Scientist: The target is a DUF1805 domain-containing protein from Planctomycetota, and the binder is a 92-residue helical minibinder. Here are the sequences we start from.
Target: MSLTKLGYSHRILETPYGPVLGCSYRWPTGQYCAIHTDQGILGCGLYDCEVATKFSMPVAIARGTPDKPLREPEDLLEAKVAEVSEAAMQAGVVPGMTGLEAIAKLLRFS
Starting binder: MKEAESQKDFEEAKRLFEEGERLVEERGIKDRAIVYHLFDLHQHILLIREIERDLKNSKDPEDAKLYRIMLKEAKEEALIMAKQALSKVKKQ
How does the starting design sit?

Colleague: Three helices share the work. On helix 1, Phe17 rests on the target's Phe55 and Glu21 forms a salt bridge with its Lys54. Helix 2 does most: Arg32 hydrogen-bonds to Gln39, Phe39 lies among Ile41, Tyr47, Val51, Ala52, Phe55, Met57 and Val59, and Leu47 and Ile51 meet Tyr25 and Trp27. On helix 3, Leu66, Tyr67 and Met70 cover parts of Leu6, Tyr25, Trp27 and Pro28. All of this, structures and binding effects alike, is computed and would need experiments to confirm it.

Scientist: Take helix 3 first: arginine in place of Leu66, with lysine in place of Ile69. What happens?

Colleague: That variant ranks worse in the predictions, so the starting design remains the best design so far. Leu66 touched the target's Leu6 and Pro28, and Ile69 touched Leu6. Arg66 keeps only Pro28, and Lys69 hardly reaches Leu6. Probably charged side chains are poor company for a greasy leucine, though the pair can't be separated.

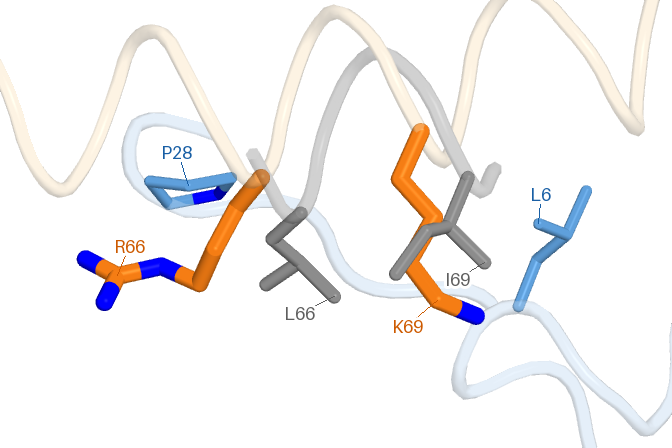
Close-up of arginine in place of Leu66 and lysine in place of Ile69, old side chains gray and new ones orange, with the target's Leu6 and Pro28 in blue. Here and below, any dashes link polar atoms that lie close in one sampled model; only those that persist from model to model count as bonds in the text.

Scientist: Now methionine in place of Glu21 on helix 1, and asparagine in place of Arg32 on helix 2?

Colleague: Far less likely to bind, by the model; neither is kept. Met21 swaps the salt bridge with the target's Lys54 for contact with Phe55. Arg32 had hydrogen bonds to Gln39 and contacts with Pro58 and Phe109, while Asn32 only grazes Ser56, Met57 and Pro58. The shorter side chain may simply reach too little, but the lost salt bridge could matter as well.

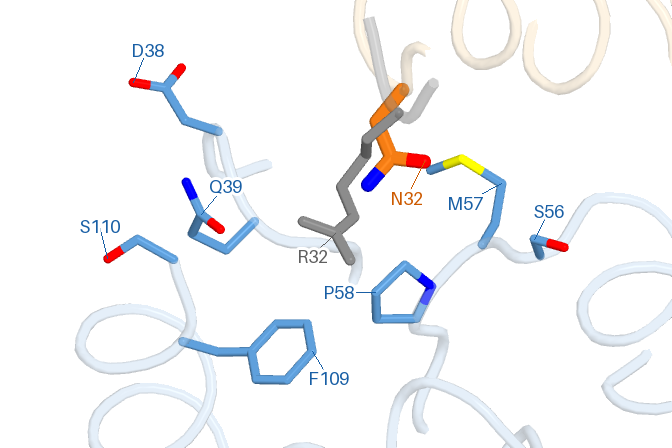
Close-up of asparagine in place of Arg32, with the target's Asp38, Gln39, Ser56, Met57, Pro58, Phe109 and Ser110.

Scientist: What about a gentler pair, aspartate in place of Glu21 and asparagine in place of Gln43 on helix 2?

Colleague: The model sees no real difference, and the best design so far is unchanged. Asp21 still makes the salt bridge with the target's Lys54, and Asn43 still rests on Tyr47 as Gln43 did. Each substitution keeps the character of the original side chain, which fits the level result.

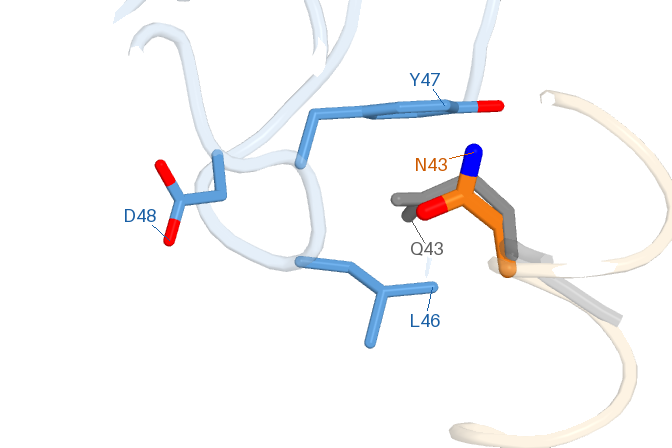
Close-up of asparagine in place of Gln43, with the target's Leu46, Tyr47 and Asp48.

Scientist: And methionine in place of Glu25 on helix 1, together with histidine in place of Arg32?

Colleague: This one is predicted to bind about as well as before, and it isn't carried forward. Glu25 had no steady contact; Met25 lies on the target's Lys54 and Phe55. His32 loses the hydrogen bonds to Gln39 and keeps only Pro58. The new greasy contact may offset that loss.

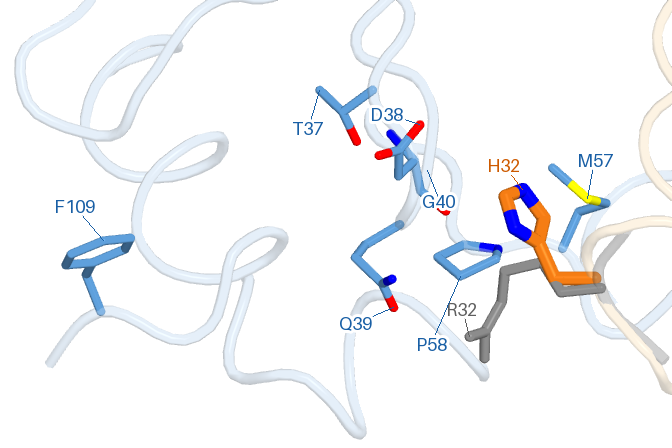
Close-up of histidine in place of Arg32, with the target's Thr37, Asp38, Gln39, Gly40, Met57, Pro58 and Phe109.

Scientist: Next, arginine in place of Leu38 on helix 2 and asparagine in place of Glu73 on helix 3?

Colleague: It ranks far worse by the model, and both are dropped. The contacts explain little of so large a fall: Arg38 still lies on the target's Phe55, as Leu38 did, and Asn73 merely loses a contact with Thr4. One plausible reading is that a charge suits Phe55 less than a greasy side chain does.

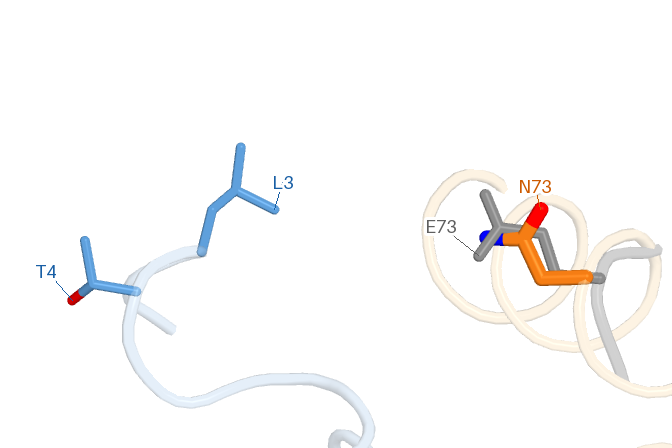
Close-up of asparagine in place of Glu73, with the target's Leu3 and Thr4.

Scientist: Alanine in place of Glu50 on helix 2, with glutamate in place of Lys65 on helix 3?

Colleague: More likely to bind, by the model, so both substitutions carry forward. Glu50 lay against the target's Trp27 and Leu46; Ala50 keeps Trp27. Residue 65 has no steady contact before or after. Nearby, the binder's His42 gains a hydrogen bond to Asp48. Removing a charge beside greasy residues may help, but the effect of Glu65 isn't isolated.

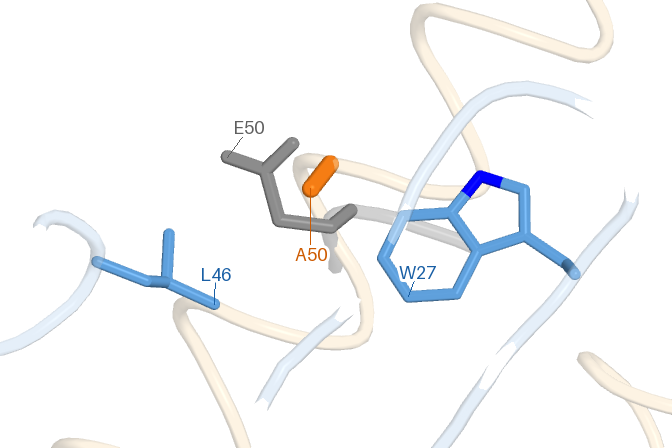
Close-up of alanine in place of Glu50, with the target's Trp27 and Leu46.

Scientist: On that new best, asparagine in place of Val35 and methionine in place of Leu38, both on helix 2?

Colleague: The prediction improves again, and both are kept. Val35 touched the target's Met57, whereas Asn35 hydrogen-bonds to the backbone of Phe55 and rests on that residue. Met38 stays on Phe55, as Leu38 did. The added polar bond is a likely contributor, though the two changes came together.

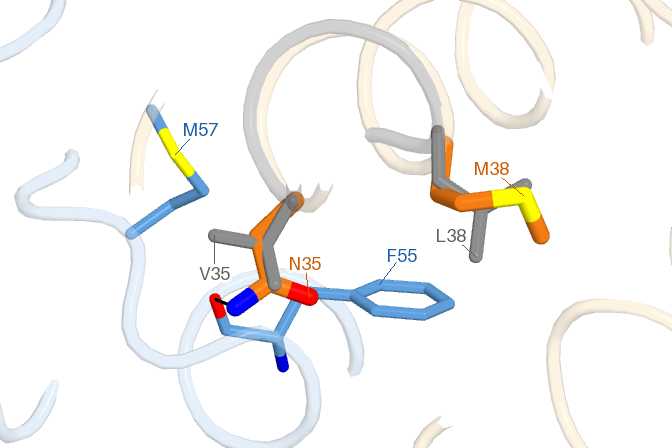
Close-up of asparagine in place of Val35 and methionine in place of Leu38, with the target's Phe55 and Met57.

Scientist: Then valine in place of Ile51 on helix 2 and phenylalanine in place of Met70 on helix 3?

Colleague: This variant ranks worse in the model, and the best design so far stands. Ile51 met the target's Tyr25 and Trp27; the smaller Val51 keeps only Trp27. Met70 touched Leu6, Tyr25 and Trp27, but Phe70 holds only Leu6. Contact with the two aromatic residues shrinks from both sides, which probably costs more than a new salt bridge from Asp63 to Lys5 returns.

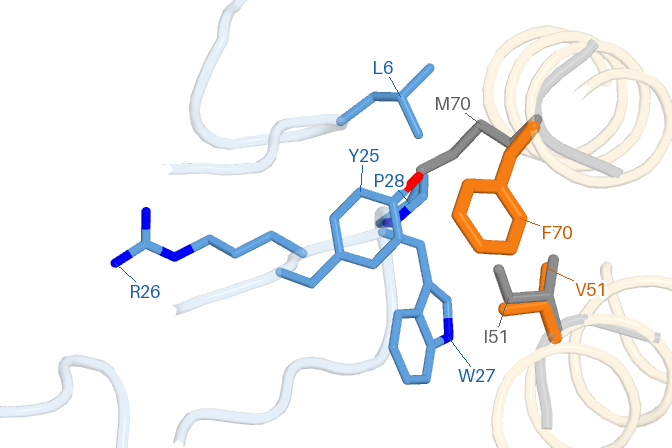
Close-up of phenylalanine in place of Met70 and valine in place of Ile51, with the target's Leu6, Tyr25, Arg26, Trp27 and Pro28.

Scientist: Valine in place of Asp40 and leucine in place of His42, again on helix 2?

Colleague: By the model, binding becomes far less likely, and neither is adopted. His42 hydrogen-bonded to the target's Asp48 and lay on Val51; Leu42 barely brushes Val51 and Phe55. Asp40 gives up Met1 for faint contact with His36 and Ile41. Leucine's side chain can't hydrogen-bond to an acid, which may be part of the cost.

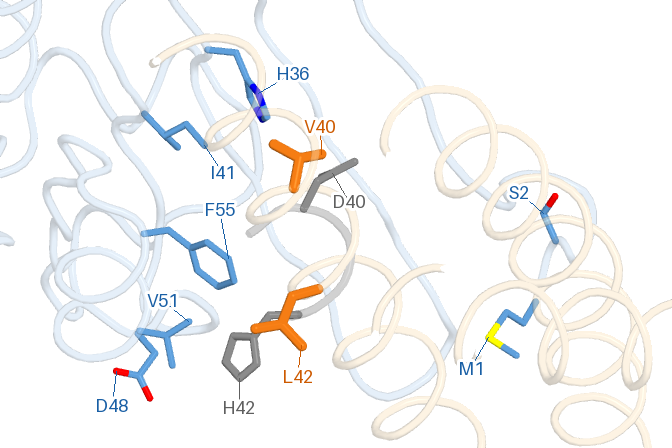
Close-up of leucine in place of His42 and valine in place of Asp40, with the target's Met1, Ser2, His36, Ile41, Asp48, Val51 and Phe55.

Scientist: Asparagine in place of Asp40, this time with serine in place of Ile51?

Colleague: Another far worse predicted rank, so the best design so far doesn't change. Ser51 only skims the target's Trp27 and loses Tyr25, both of which Ile51 covered. Asn40 also loses Met1. Serine is small and polar, probably a poor match for two aromatic residues, though Asn40 may share the blame.

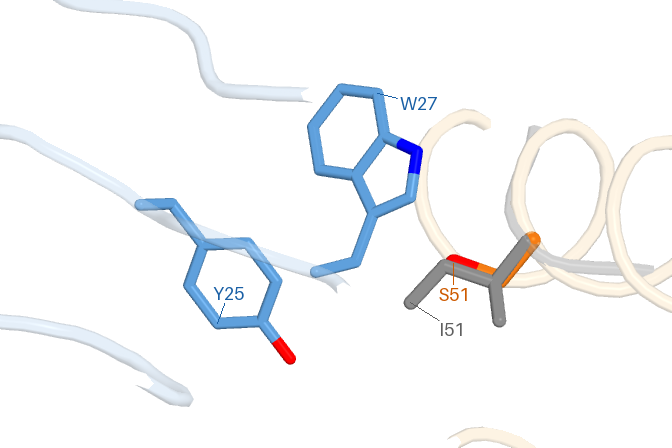
Close-up of serine in place of Ile51, with the target's Tyr25 and Trp27.

Scientist: Arginine in place of His42, and asparagine in place of Gln84 on helix 3?

Colleague: The model ranks it far worse, and it is set aside. That is hard to read from the contacts: Arg42 makes a salt bridge with the target's Asp48 and still touches Val51, and residue 84 touches nothing steadily in either version. The binder's Gln43 does lose its hydrogen bond to the backbone of Asp48, perhaps because the bulkier arginine disturbs its neighbor.

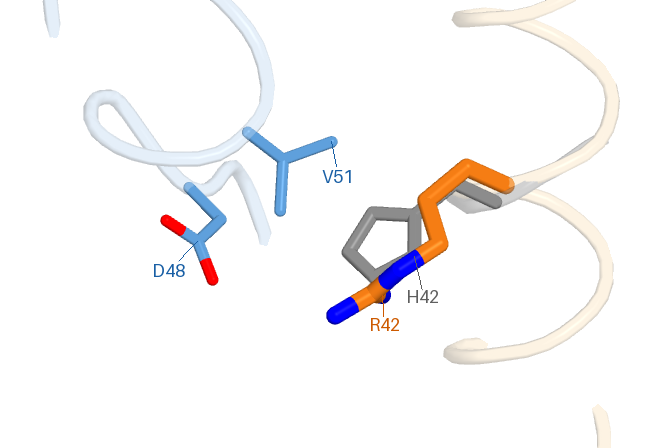
Close-up of arginine in place of His42, with the target's Asp48 and Val51.

Scientist: Isoleucine in place of Gln43, with phenylalanine in place of Met81 on helix 3?

Colleague: Less likely to bind, by the model, and not kept. Gln43 hydrogen-bonded to the backbone of the target's Leu46 and Asp48 and rested on Tyr47. Ile43 retains only Tyr47, since its side chain can't hydrogen-bond. Residue 81 has no steady contact either way, but its share isn't isolated.

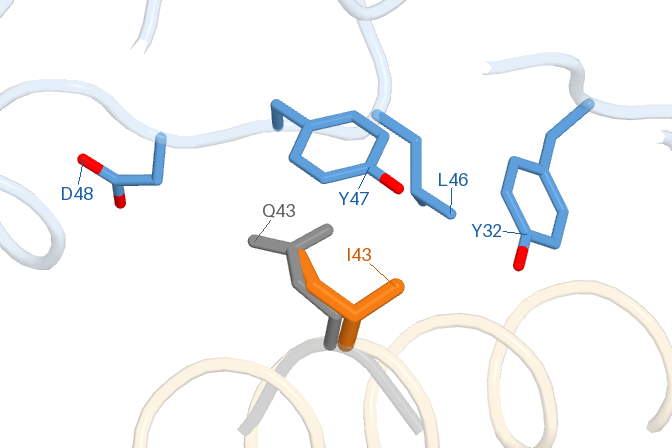
Close-up of isoleucine in place of Gln43, with the target's Tyr32, Leu46, Tyr47 and Asp48.

Scientist: Glutamate in place of Gln43, and isoleucine in place of Glu73?

Colleague: The predicted rank drops a long way, leaving the best design so far in place. Glu43 hydrogen-bonds to the target's Tyr32 and Tyr47 but loses the backbone of Leu46 and Asp48. Putting a negative charge near Asp48 is a likely problem. Ile73 also loses Thr4, so the blame can't be assigned cleanly.

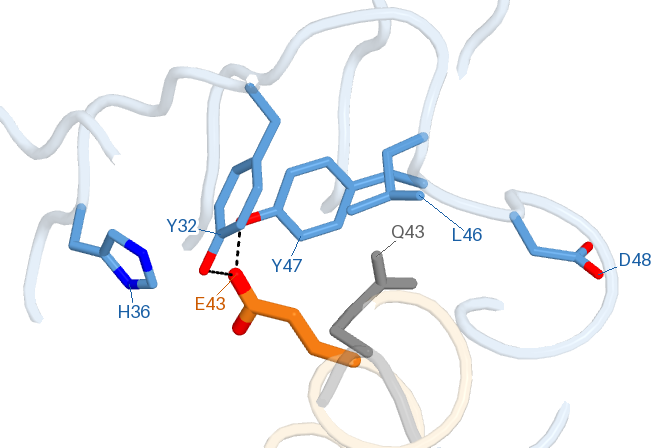
Close-up of glutamate in place of Gln43, with the target's Tyr32, His36, Leu46, Tyr47 and Asp48.

Scientist: Arginine in place of the binder's Leu46 on helix 2, and methionine in place of Tyr67 on helix 3?

Colleague: This ranks better in the predictions, and both carry forward. The binder's Leu46 scarcely touched the target; Arg46 forms a salt bridge with the target's Asp48 and a hydrogen bond to the backbone of its Leu46. Met67 stays on Trp27 and Pro28 but gives up hydrogen bonds to Thr29. The opposite charges at Asp48 probably help, though the pair was only tried together.

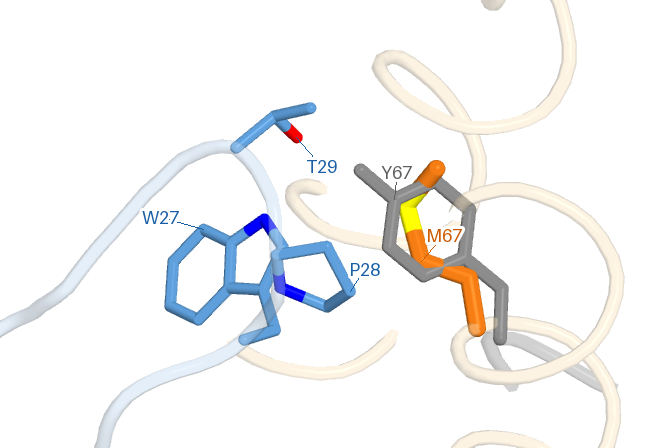
Close-up of methionine in place of Tyr67, with the target's Trp27, Pro28 and Thr29.

Scientist: With those in place, histidine in place of Arg32 and valine in place of Phe39?

Colleague: No clear change in predicted binding, so neither is taken up. His32 still hydrogen-bonds, now to the backbone of the target's Asp38 and Gln39. Val39 loses Ile41, Val51 and Val59 but touches Tyr47, Ala52, Phe55 and Met57. Valine is smaller yet still greasy, which may be why the loss doesn't show.

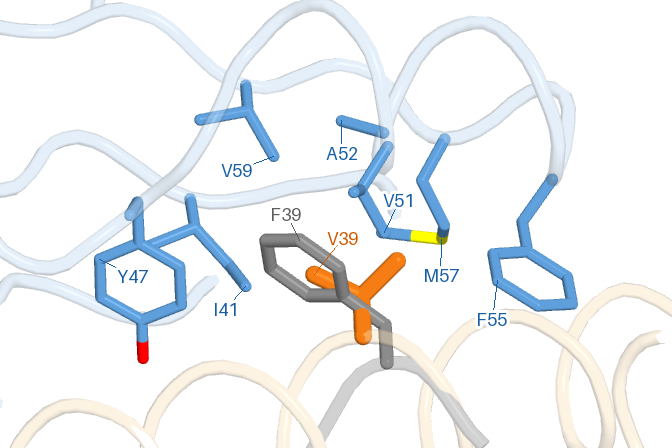
Close-up of valine in place of Phe39, with the target's Ile41, Tyr47, Val51, Ala52, Phe55, Met57 and Val59.

Scientist: Glutamate in place of Leu47 and tyrosine in place of Asp54, both on helix 2?

Colleague: Far less likely to bind, by the model, and both are rejected. Leu47 covered the target's Tyr25, Trp27 and Tyr32; Glu47 keeps Tyr32 alone, with a hydrogen bond. Tyr54 touches Trp27 and Thr29 but loses Asp54's hydrogen bonds to them. A charge amid aromatic residues is a likely cost, not a proven one.

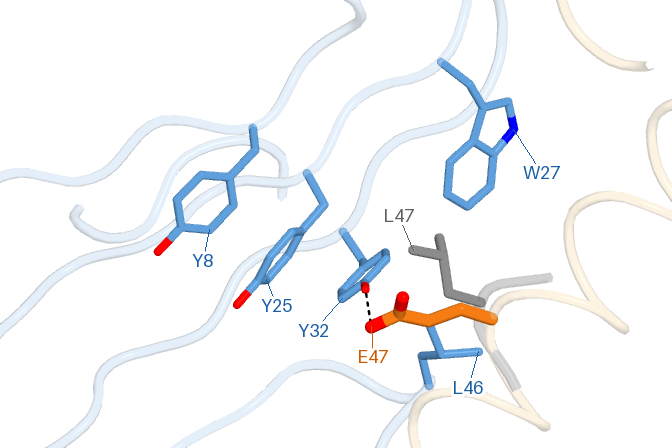
Close-up of glutamate in place of Leu47, with the target's Tyr8, Tyr25, Trp27, Tyr32 and Leu46.

Scientist: Tyrosine in place of Phe39, with serine in place of Asp63 on helix 3?

Colleague: The two designs come out level in the model, so the best design so far is retained. Tyr39 keeps every contact Phe39 had and adds a hydrogen bond to the backbone of the target's Asp48, while Gln43 loses its own bond there. Ser63 stays on Pro28. That exchange of one bond for another fits the flat result.

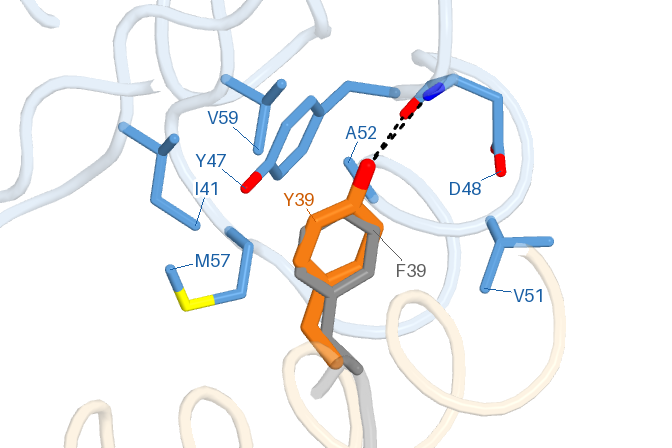
Close-up of tyrosine in place of Phe39, with the target's Ile41, Tyr47, Asp48, Val51, Ala52, Met57 and Val59.

Scientist: Isoleucine in place of Val24 on helix 1, and lysine in place of Arg32?

Colleague: Predicted binding is about the same, and nothing is carried forward. Lys32 keeps a hydrogen bond to the side chain of the target's Gln39 but loses the one to its backbone. Ile24 touches Phe55 more lightly than Val24 did. Lysine preserves the positive charge and some of the bonding, which may be enough.

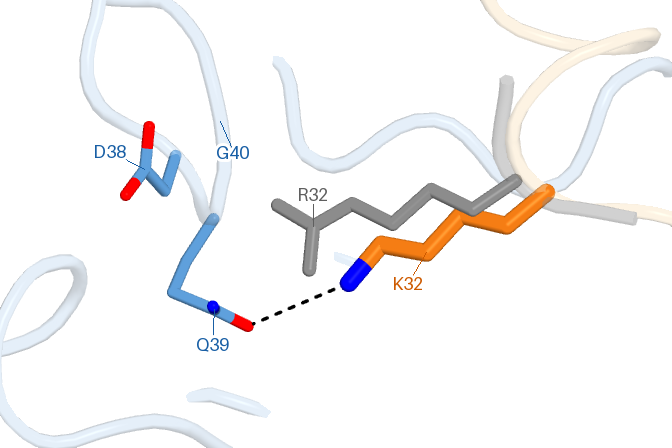
Close-up of lysine in place of Arg32, with the target's Asp38, Gln39 and Gly40.

Scientist: Glutamine in place of Met38, and isoleucine in place of Met67?

Colleague: It ranks far worse by the model, and both are discarded. Gln38 still touches the target's Phe55, but Ile67 keeps Pro28 and loses Trp27, and the binder's Ala50 loses Trp27 too. A polar side chain at 38 may also suit Phe55 poorly; the pair doesn't say which matters more.

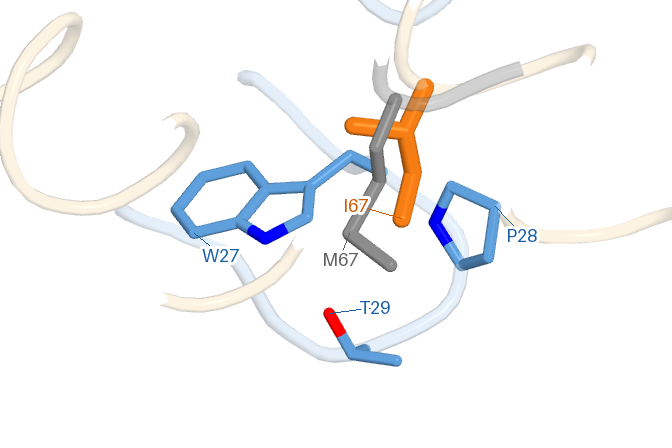
Close-up of isoleucine in place of Met67, with the target's Trp27, Pro28 and Thr29.

Scientist: So which design ends up on top?

Colleague: The one carrying Asn35, Met38, Arg46, Ala50, Glu65 and Met67. It is predicted to bind far better than the starting design.
Final binder: MKEAESQKDFEEAKRLFEEGERLVEERGIKDRAINYHMFDLHQHIRLIRAIERDLKNSKDPEDAELMRIMLKEAKEEALIMAKQALSKVKKQ

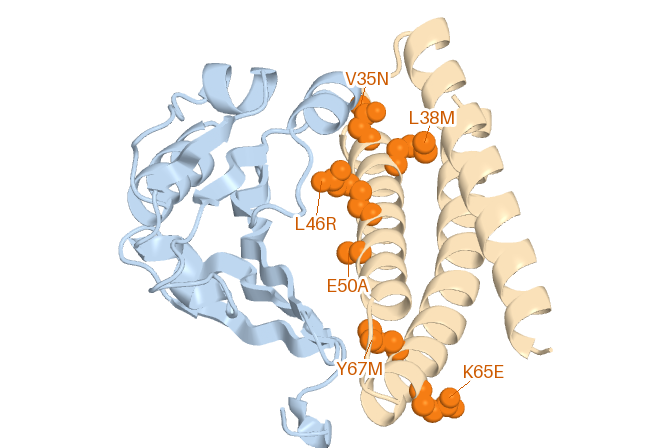
The whole final complex, target pale blue and binder pale orange, with the side chains that differ from the start as orange spheres.

Scientist: What does this target want from a binder, then?

Colleague: The predictions favor a greasy stretch on helix 2 facing the target's aromatic residues. Leucine at 47 and isoleucine at 51 suit Tyr25 and Trp27; valine or serine at 51, and glutamate at 47, all appear in variants that lose ground. Position 38, against Phe55, favors leucine or methionine over arginine or glutamine. Position 39 is more forgiving: phenylalanine, tyrosine and valine come out level.

Around the target's Asp48, polar side chains need a closer match. Histidine at 42 and glutamine at 43 look best, and arginine at 46 fits the acid's charge. Avoid leucine or arginine at 42, and isoleucine or glutamate at 43. Near Gln39, position 32 accepts arginine, histidine or lysine, while asparagine appears only in a far worse pair. On helix 1, an acid at 21 can pair with Lys54.

Helix 3 favors greasy side chains at 66, 69 and 70, toward Leu6, and methionine at 67, over Trp27 and Pro28. Nearly all these substitutions came in pairs, so each preference is a lead to test alone, not a settled rule.